The target is the SseB protein N-terminal domain-containing protein from Microbacterium.

Target sequence: MTDNPRNVLEIALVRGRENLLNMQTILWVFASSTIYVPSGTEPGENMTNFQPVLFERDGTQMVACYSELDRGNGIQDLAPYMVTMTGLKLLTGVPSDQGIVLNAGSTIGFDIAPKGISAIRTEIGV

Starting minibinder: MEEELEELLAGYSPEQREWGEALFRKFEEKLRDPEFALEAVANMFKTFEERSPEEVLENFERAL

In silico complex, binder last:
């Protein structure tokens, strides 16, 4: 399994697990990084058909996303389409009662609760 | 590494170059990997290009 970091977001996640980087810094890097959001449907021209995969964590719906295309291979049958966007775009587009799960099932993954999304959006100014 | 940073910043205004150097030092401190610190600067320049450089740096410094 390829748990070695291959981009800046992944190295930030490794540093966070080593207690060398705080969560706010990780979220700034996330916002600035290209991420891949699986969709069960092909997105339309104006994103009207964008339907992200949702996981559940402790009763909260979490939008699934990945730091590299191939880290999402395990859900290809459920979500054959990958939408490319910045983490900032996803942070501004997630409903206020949902969170984000990055790289679900990987040692280089993390979860952002809805309150964490609100906090980082306020800090970045969006 | 300073040479690579200068190459990244060469197409930007003097204000943007000053901002990028400050941001690189913050990322280098946090990521402890100069190559990934440079990538972080490049990503932020691209992501926040419509914002003032001072606003972005000021907000990131609060994350320290």
């Amino acid at each position: 399994m390829t748990d070695n970091p291959r981009n800046v977001l992944e190295i930030a996640l490794v540093r966070g697990r080593e207690n060398l980087l705080n969560m706010q810094t990780i979220l700034w890097v996330f916002a600035s990084s290209t991420i891949y959001v699986p969709s069960g449907t092909e997105p339309g021209e104006n994103m009207t058909n964008f339907q992200p995969v949702l996981f559940e964590r402790d009763g909260t719906q979490m939008v699934a996303c990945y730091s590299e295309l191939d880290r999402g291979n395990g859900i290809q049958d459920l979500a054959p389409y990958m939408v490319t966007m910045t983490g900032l775009k996803l942070l501004t587009g997630v409903p206020s009662d949902q969170g984000i799960v990055l790289n679900a099932g990987s040692t280089i993954g993390f979860d952002i609760a809805p309150k964490g999304i609100s906090a980082i959006r306020t800090e970045i100014g969006v | 590494m300073e040479e690579e940073l200068e190459e990244l910043l060469a197409g930007y205004s003097p204000e943007q170059r000053e901002w990028g150097e400050a941001l690189f030092r913050k990322f280098e401190e946090k990521l402890r990997d100069p190559e990934f610190a440079l990538e972080a600067v490049a990503n932020m320049f691209k992501t926040f290009e419509e914002r003032s450089p001072e606003e972005v740096l000021e907000n990131f410094e609060r994350a320290l």

Every structure and outcome here is a computed prediction, untested by experiment.

What happens to binding with histidine in place of the binder's Met44, which rests against target Trp28 and Ser32? Predicted binding falls sharply, and no reliable pose emerges. A rigid, polar ring probably substitutes poorly for a flexible, nonpolar chain beside tryptophan. The starting design remains the template, the best design so far, on which each step builds.

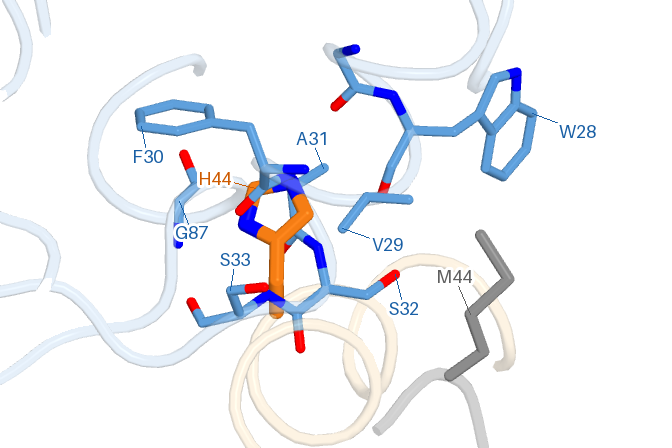
Histidine in place of Met44, overlaid on the template's pose near target Trp28 and Ser32, with the old side chain gray, the new one orange and target residues blue. Only one of the repeated predictions is pictured each time, with dashes for its possible hydrogen bonds; the text goes by what most predictions agree on, which may be fewer bonds.

Binder Leu31 touches target Ala12 and makes a backbone hydrogen bond to target Arg15. Would histidine in its place give a firmer hold? No, the predicted hold is far weaker. The binder cannot be placed with confidence, perhaps because this nonpolar patch suits a polar ring badly.

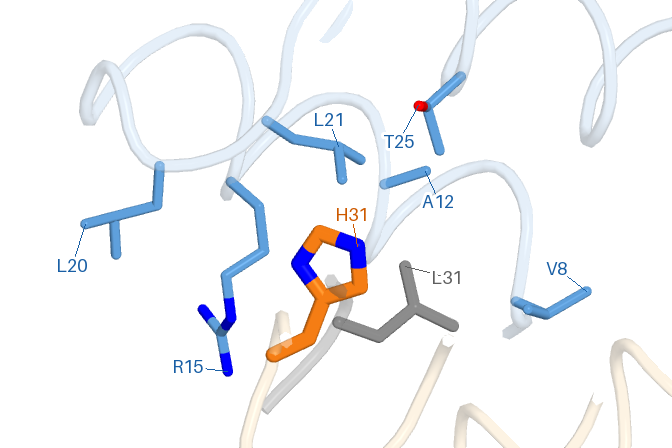
Histidine in place of Leu31, overlaid on the template's pose near target Ala12 and Arg15.

Up, down or flat: binding with tyrosine in place of binder Phe36, which lies against target Arg6, Asn7, Val8 and Ile11? Far down, by prediction. Tyrosine adds only a hydroxyl, and without a dependable pose there are no contacts to explain the drop.

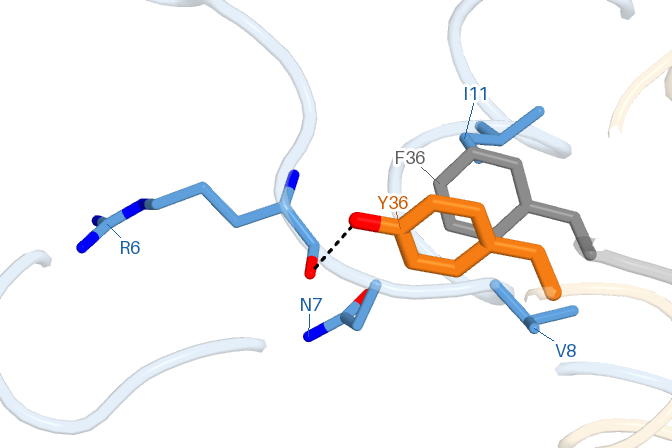
Tyrosine in place of Phe36, near target Arg6, Asn7, Val8 and Ile11.

Binder Glu39 touches target Val8, while binder Thr47 meets target Ser32 and Leu88 and hydrogen-bonds to that serine's backbone. What happens with isoleucine in place of Glu39 and serine in place of Thr47? Computed binding decreases greatly, leaving the pose uncertain. Losing either glutamate's charge or threonine's methyl could matter, but this step cannot separate them.

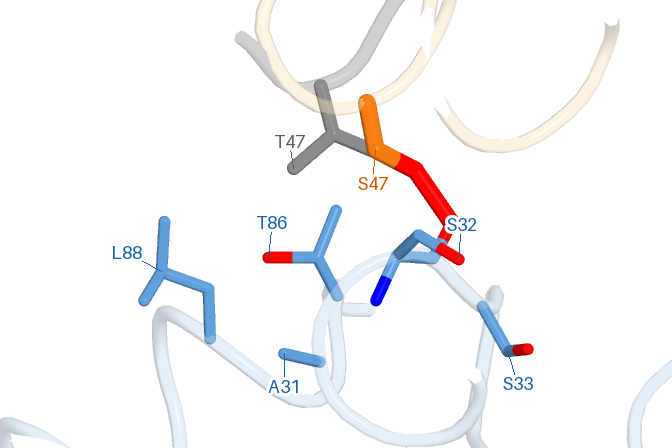
Serine in place of Thr47, near target Ser32 and Leu88.

Would the binder hold more firmly with aspartate in place of its Glu54, which has no lasting target contact? Yes, it is predicted to, and this design becomes the template. The shorter acid makes no lasting contact either. Elsewhere, binder Asp33 now touches target Ile11, but the contacts do not show how the edit helps.

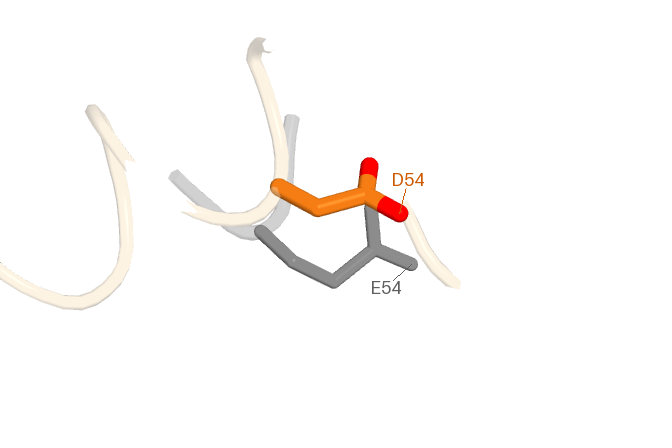
Aspartate in place of Glu54, with no target residue near enough to draw.

Binder Trp19 makes no persistent target contact, and binder Leu64 touches target Thr25. Is binding up, down or flat with leucine in place of Trp19 and isoleucine in place of Leu64? Predicted binding is up, and both edits join Asp54 in the template. Leu19 stays off the interface and Ile64 keeps the threonine contact. Binder Met44 gains target Val29 and binder Leu57 gains target Trp28, while binder Ala63 loses target Gln24. The helices may settle more snugly, though neither edit can be credited alone.

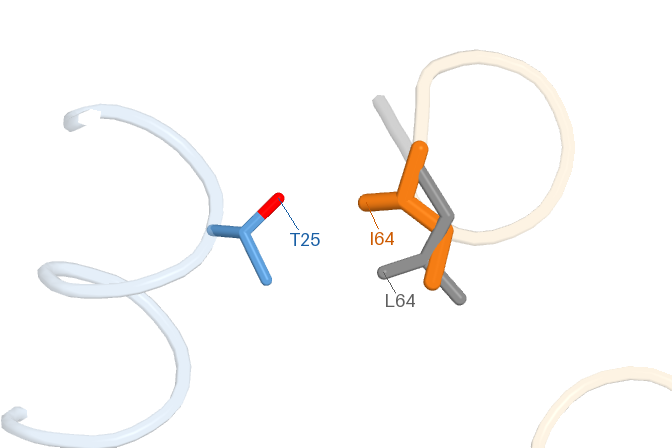
Isoleucine in place of Leu64, beside target Thr25.

Binder Thr47 hydrogen-bonds to target Ser32, and binder Phe48 lies against target Trp28 and Ile124. What follows from valine in place of Thr47 and leucine in place of Phe48? Modelled binding drops steeply. Val47 touches target Ser32, Thr86 and Leu88 but lacks the hydroxyl for the hydrogen bond, while Leu48 keeps no consistent contact. Either loss could be responsible.

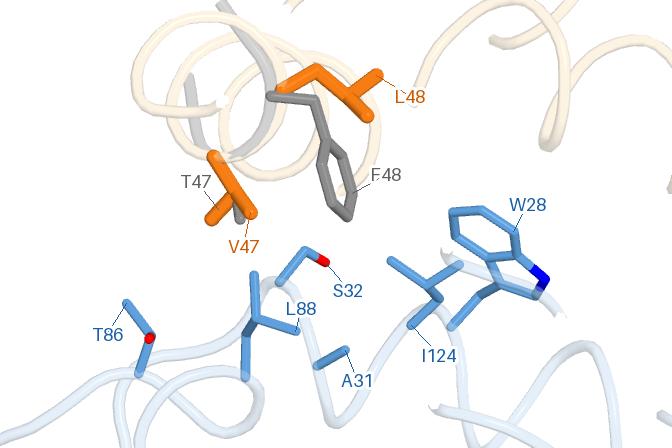
Valine in place of Thr47 and leucine in place of Phe48, near target Trp28, Ser32, Leu88 and Ile124.

Would alanine in place of binder Met44, which now spans target Trp28, Val29 and Ser32, tighten the grip? No, the expected grip is much looser. Alanine only grazes the serine, and binder Leu57 and Phe60 each lose a contact, although binder Asn59 and Ala63 gain some. A lone methyl seems too short to fill methionine's space.

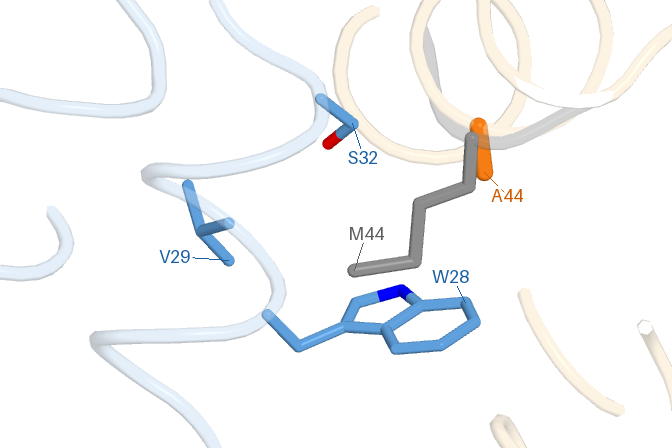
Alanine in place of Met44, facing target Trp28, Val29 and Ser32.

Binder Met44 and Thr47 both meet target Ser32, with the methionine also covering target Trp28 and Val29. Up, down or flat with isoleucine in place of Met44 and valine in place of Thr47? Down, in the prediction. Ile44 merely brushes the serine, and Val47 keeps its packing but loses the hydrogen bond. Their separate effects are unresolved here.

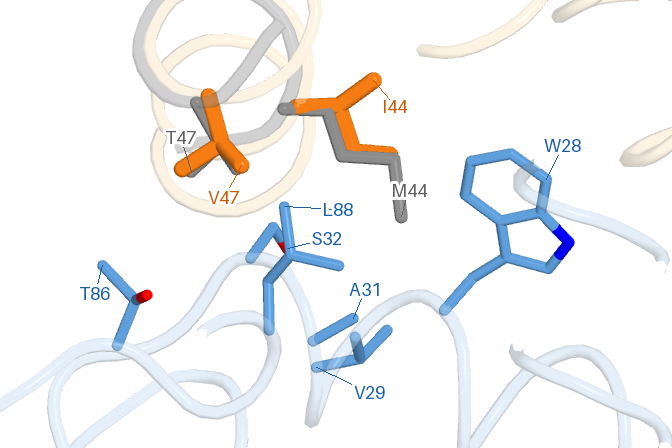
Isoleucine in place of Met44 and valine in place of Thr47, near target Trp28, Ser32 and Leu88.

What happens with serine in place of binder Phe60, whose ring sits against target Thr25 and Trp28? Predicted binding decreases sharply, with no trustworthy pose. Small, polar serine probably cannot replace the broad nonpolar surface that meets the tryptophan.

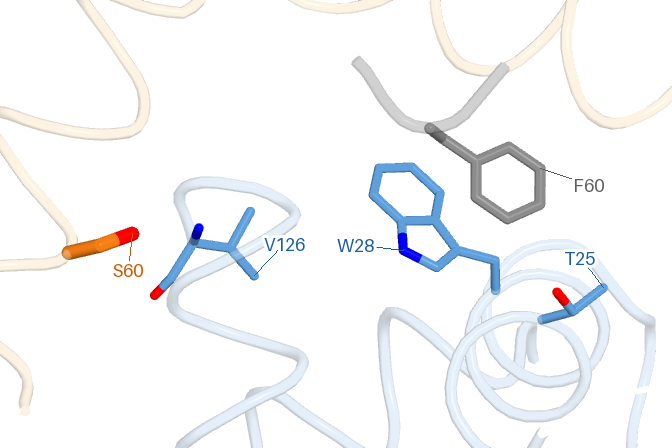
Serine in place of Phe60, overlaid on the template's pose near target Thr25 and Trp28.

Binder Arg32 leans on target Leu20, and binder Phe48 bridges target Trp28 and Ile124. Would glycine in place of Arg32 and leucine in place of Phe48 strengthen the hold? No, the computed hold is far weaker. Gly32 only skims target Arg15, and Leu48 reaches just the tryptophan. Lost packing at either site, or a floppier loop, may be the cause.

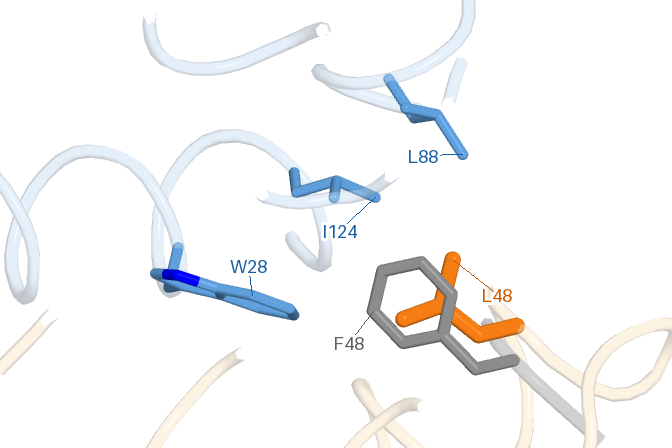
Leucine in place of Phe48, near target Trp28, Leu88 and Ile124.

Binder Phe36 covers target Arg6, Asn7, Val8 and Ile11, and binder Leu57 touches target Trp28. Does binding rise, fall or stay level with leucine in place of Phe36 and valine in place of Leu57? It is predicted to fall a long way, and the pose becomes unreliable. Both side chains shrink, so either might leave a gap.

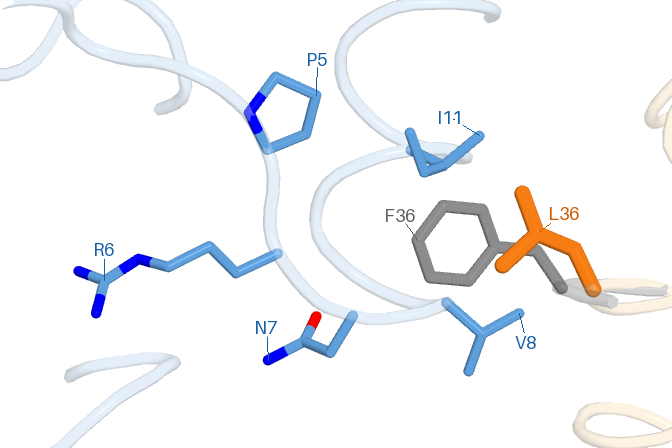
Leucine in place of Phe36, near target Arg6, Val8 and Ile11.

What happens with tyrosine in place of binder Phe36, on that same target patch, plus arginine in place of binder Lys46, which has no stable target contact? Predicted binding stays about the same, and the template is kept. Tyr36 retains phenylalanine's contacts and Arg46 remains unengaged, while binder Asp33 loses target Ile11. Tyrosine can evidently fit, though whether Arg46 or the inherited edits permit this is unclear.

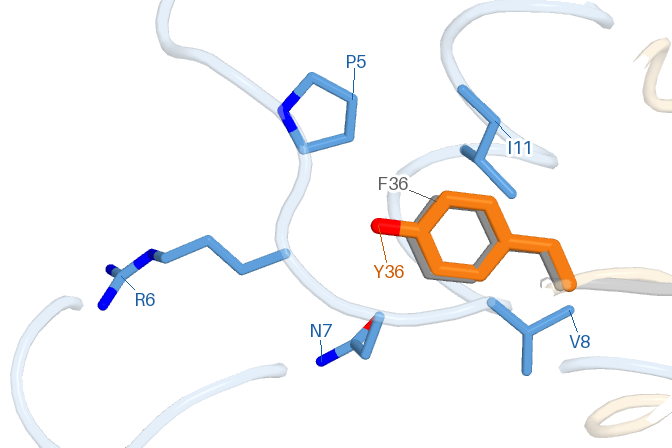
Tyrosine in place of Phe36, near target Pro5, Arg6, Asn7, Val8 and Ile11.

Would the binder hold more firmly with just isoleucine in place of Met44, its contact with target Trp28, Val29 and Ser32? No, far less firmly, as modelled. Ile44 scarcely reaches the serine, and binder Arg32, Leu57 and Phe60 each lose a contact. Nonpolar character alone seems insufficient, since isoleucine branches near the backbone and lacks methionine's reach. The contacts do not explain the milder loss alongside Val47.

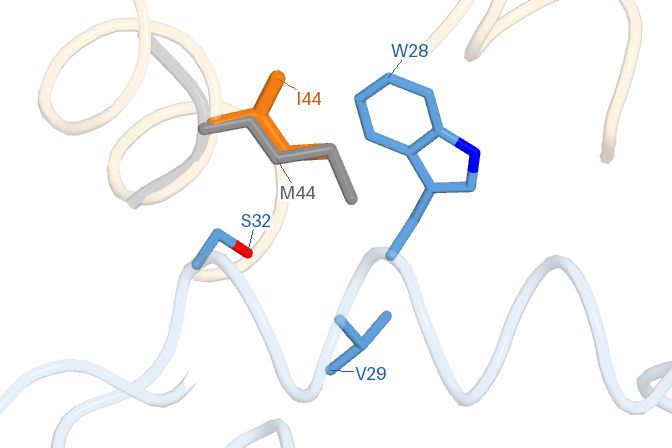
Isoleucine in place of Met44, facing target Trp28, Val29 and Ser32.

Binder Phe36 sits by target Val8 and Ile11, and binder Phe48 by target Trp28 and Ile124. Up, down or flat with tyrosine in place of Phe36 and leucine in place of Phe48? Predicted binding is far down, with no convincing pose. Every design carrying Leu48 fares badly, but that edit never appears alone, and Tyr36 can also be costly.

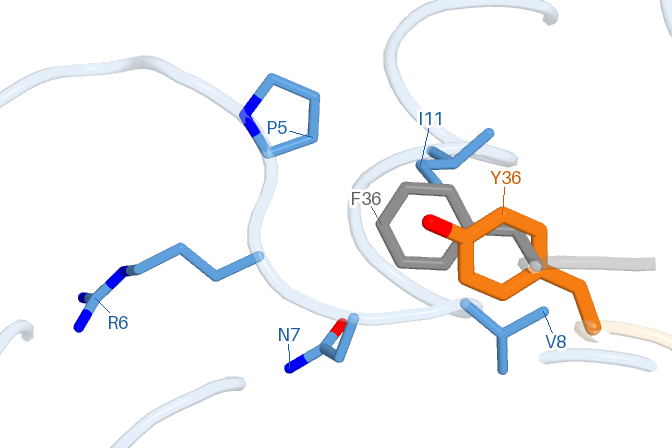
Tyrosine in place of Phe36, beside target Arg6, Asn7, Val8 and Ile11.

What happens with isoleucine in place of binder Phe36, which spans target Arg6, Asn7, Val8 and Ile11? Computed binding decreases. Ile36 keeps only the valine and isoleucine contacts, and binder Glu39 loses a hydrogen bond to the backbone of target Val8. A flat ring probably covers this patch better than a short, branched chain.

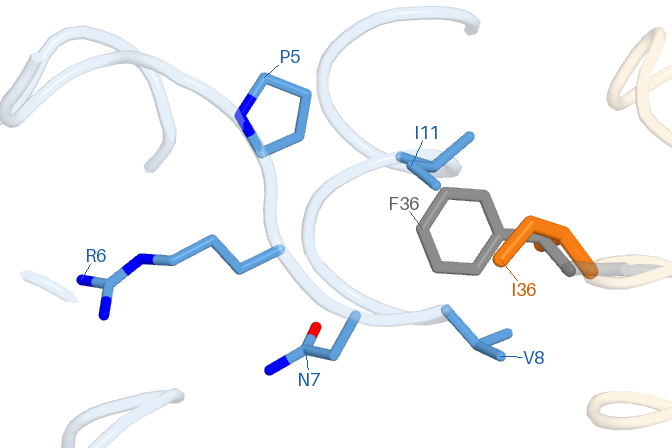
Isoleucine in place of Phe36, near target Arg6, Asn7, Val8 and Ile11.

The best design carries leucine in place of Trp19, aspartate in place of Glu54 and isoleucine in place of Leu64. It is predicted to bind far better than the start, with a confidently modelled interface.

Final minibinder: MEEELEELLAGYSPEQRELGEALFRKFEEKLRDPEFALEAVANMFKTFEERSPDEVLENFERAI

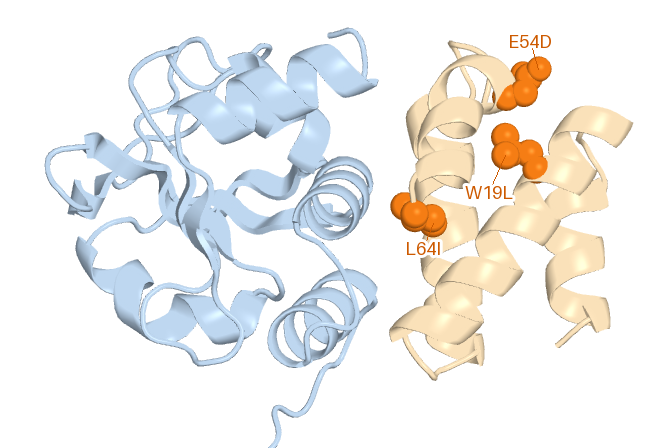
The final complex, with the target pale blue, the binder pale orange and side chains that differ from the start as orange spheres.

The predictions favor a binder that surrounds target Trp28 with nonpolar side chains: long, flexible Met44, aromatic Phe60 and, on evidence from paired edits, Phe48 and Leu57. Along the target's stretch from Arg6 to Arg15, they favor nonpolar Leu31 and the ring of Phe36 on the binder, with tyrosine tolerated in only one setting. Binder Thr47 and Glu39 hydrogen-bond to the target backbone and look worth keeping, though neither is tested alone. The predictions disfavor histidine at binder position 31, short, branched or polar residues at 44, and loss of the ring at 36 or 60. The predicted gains come from edits outside the interface or at its edge, which leave these central side chains in place.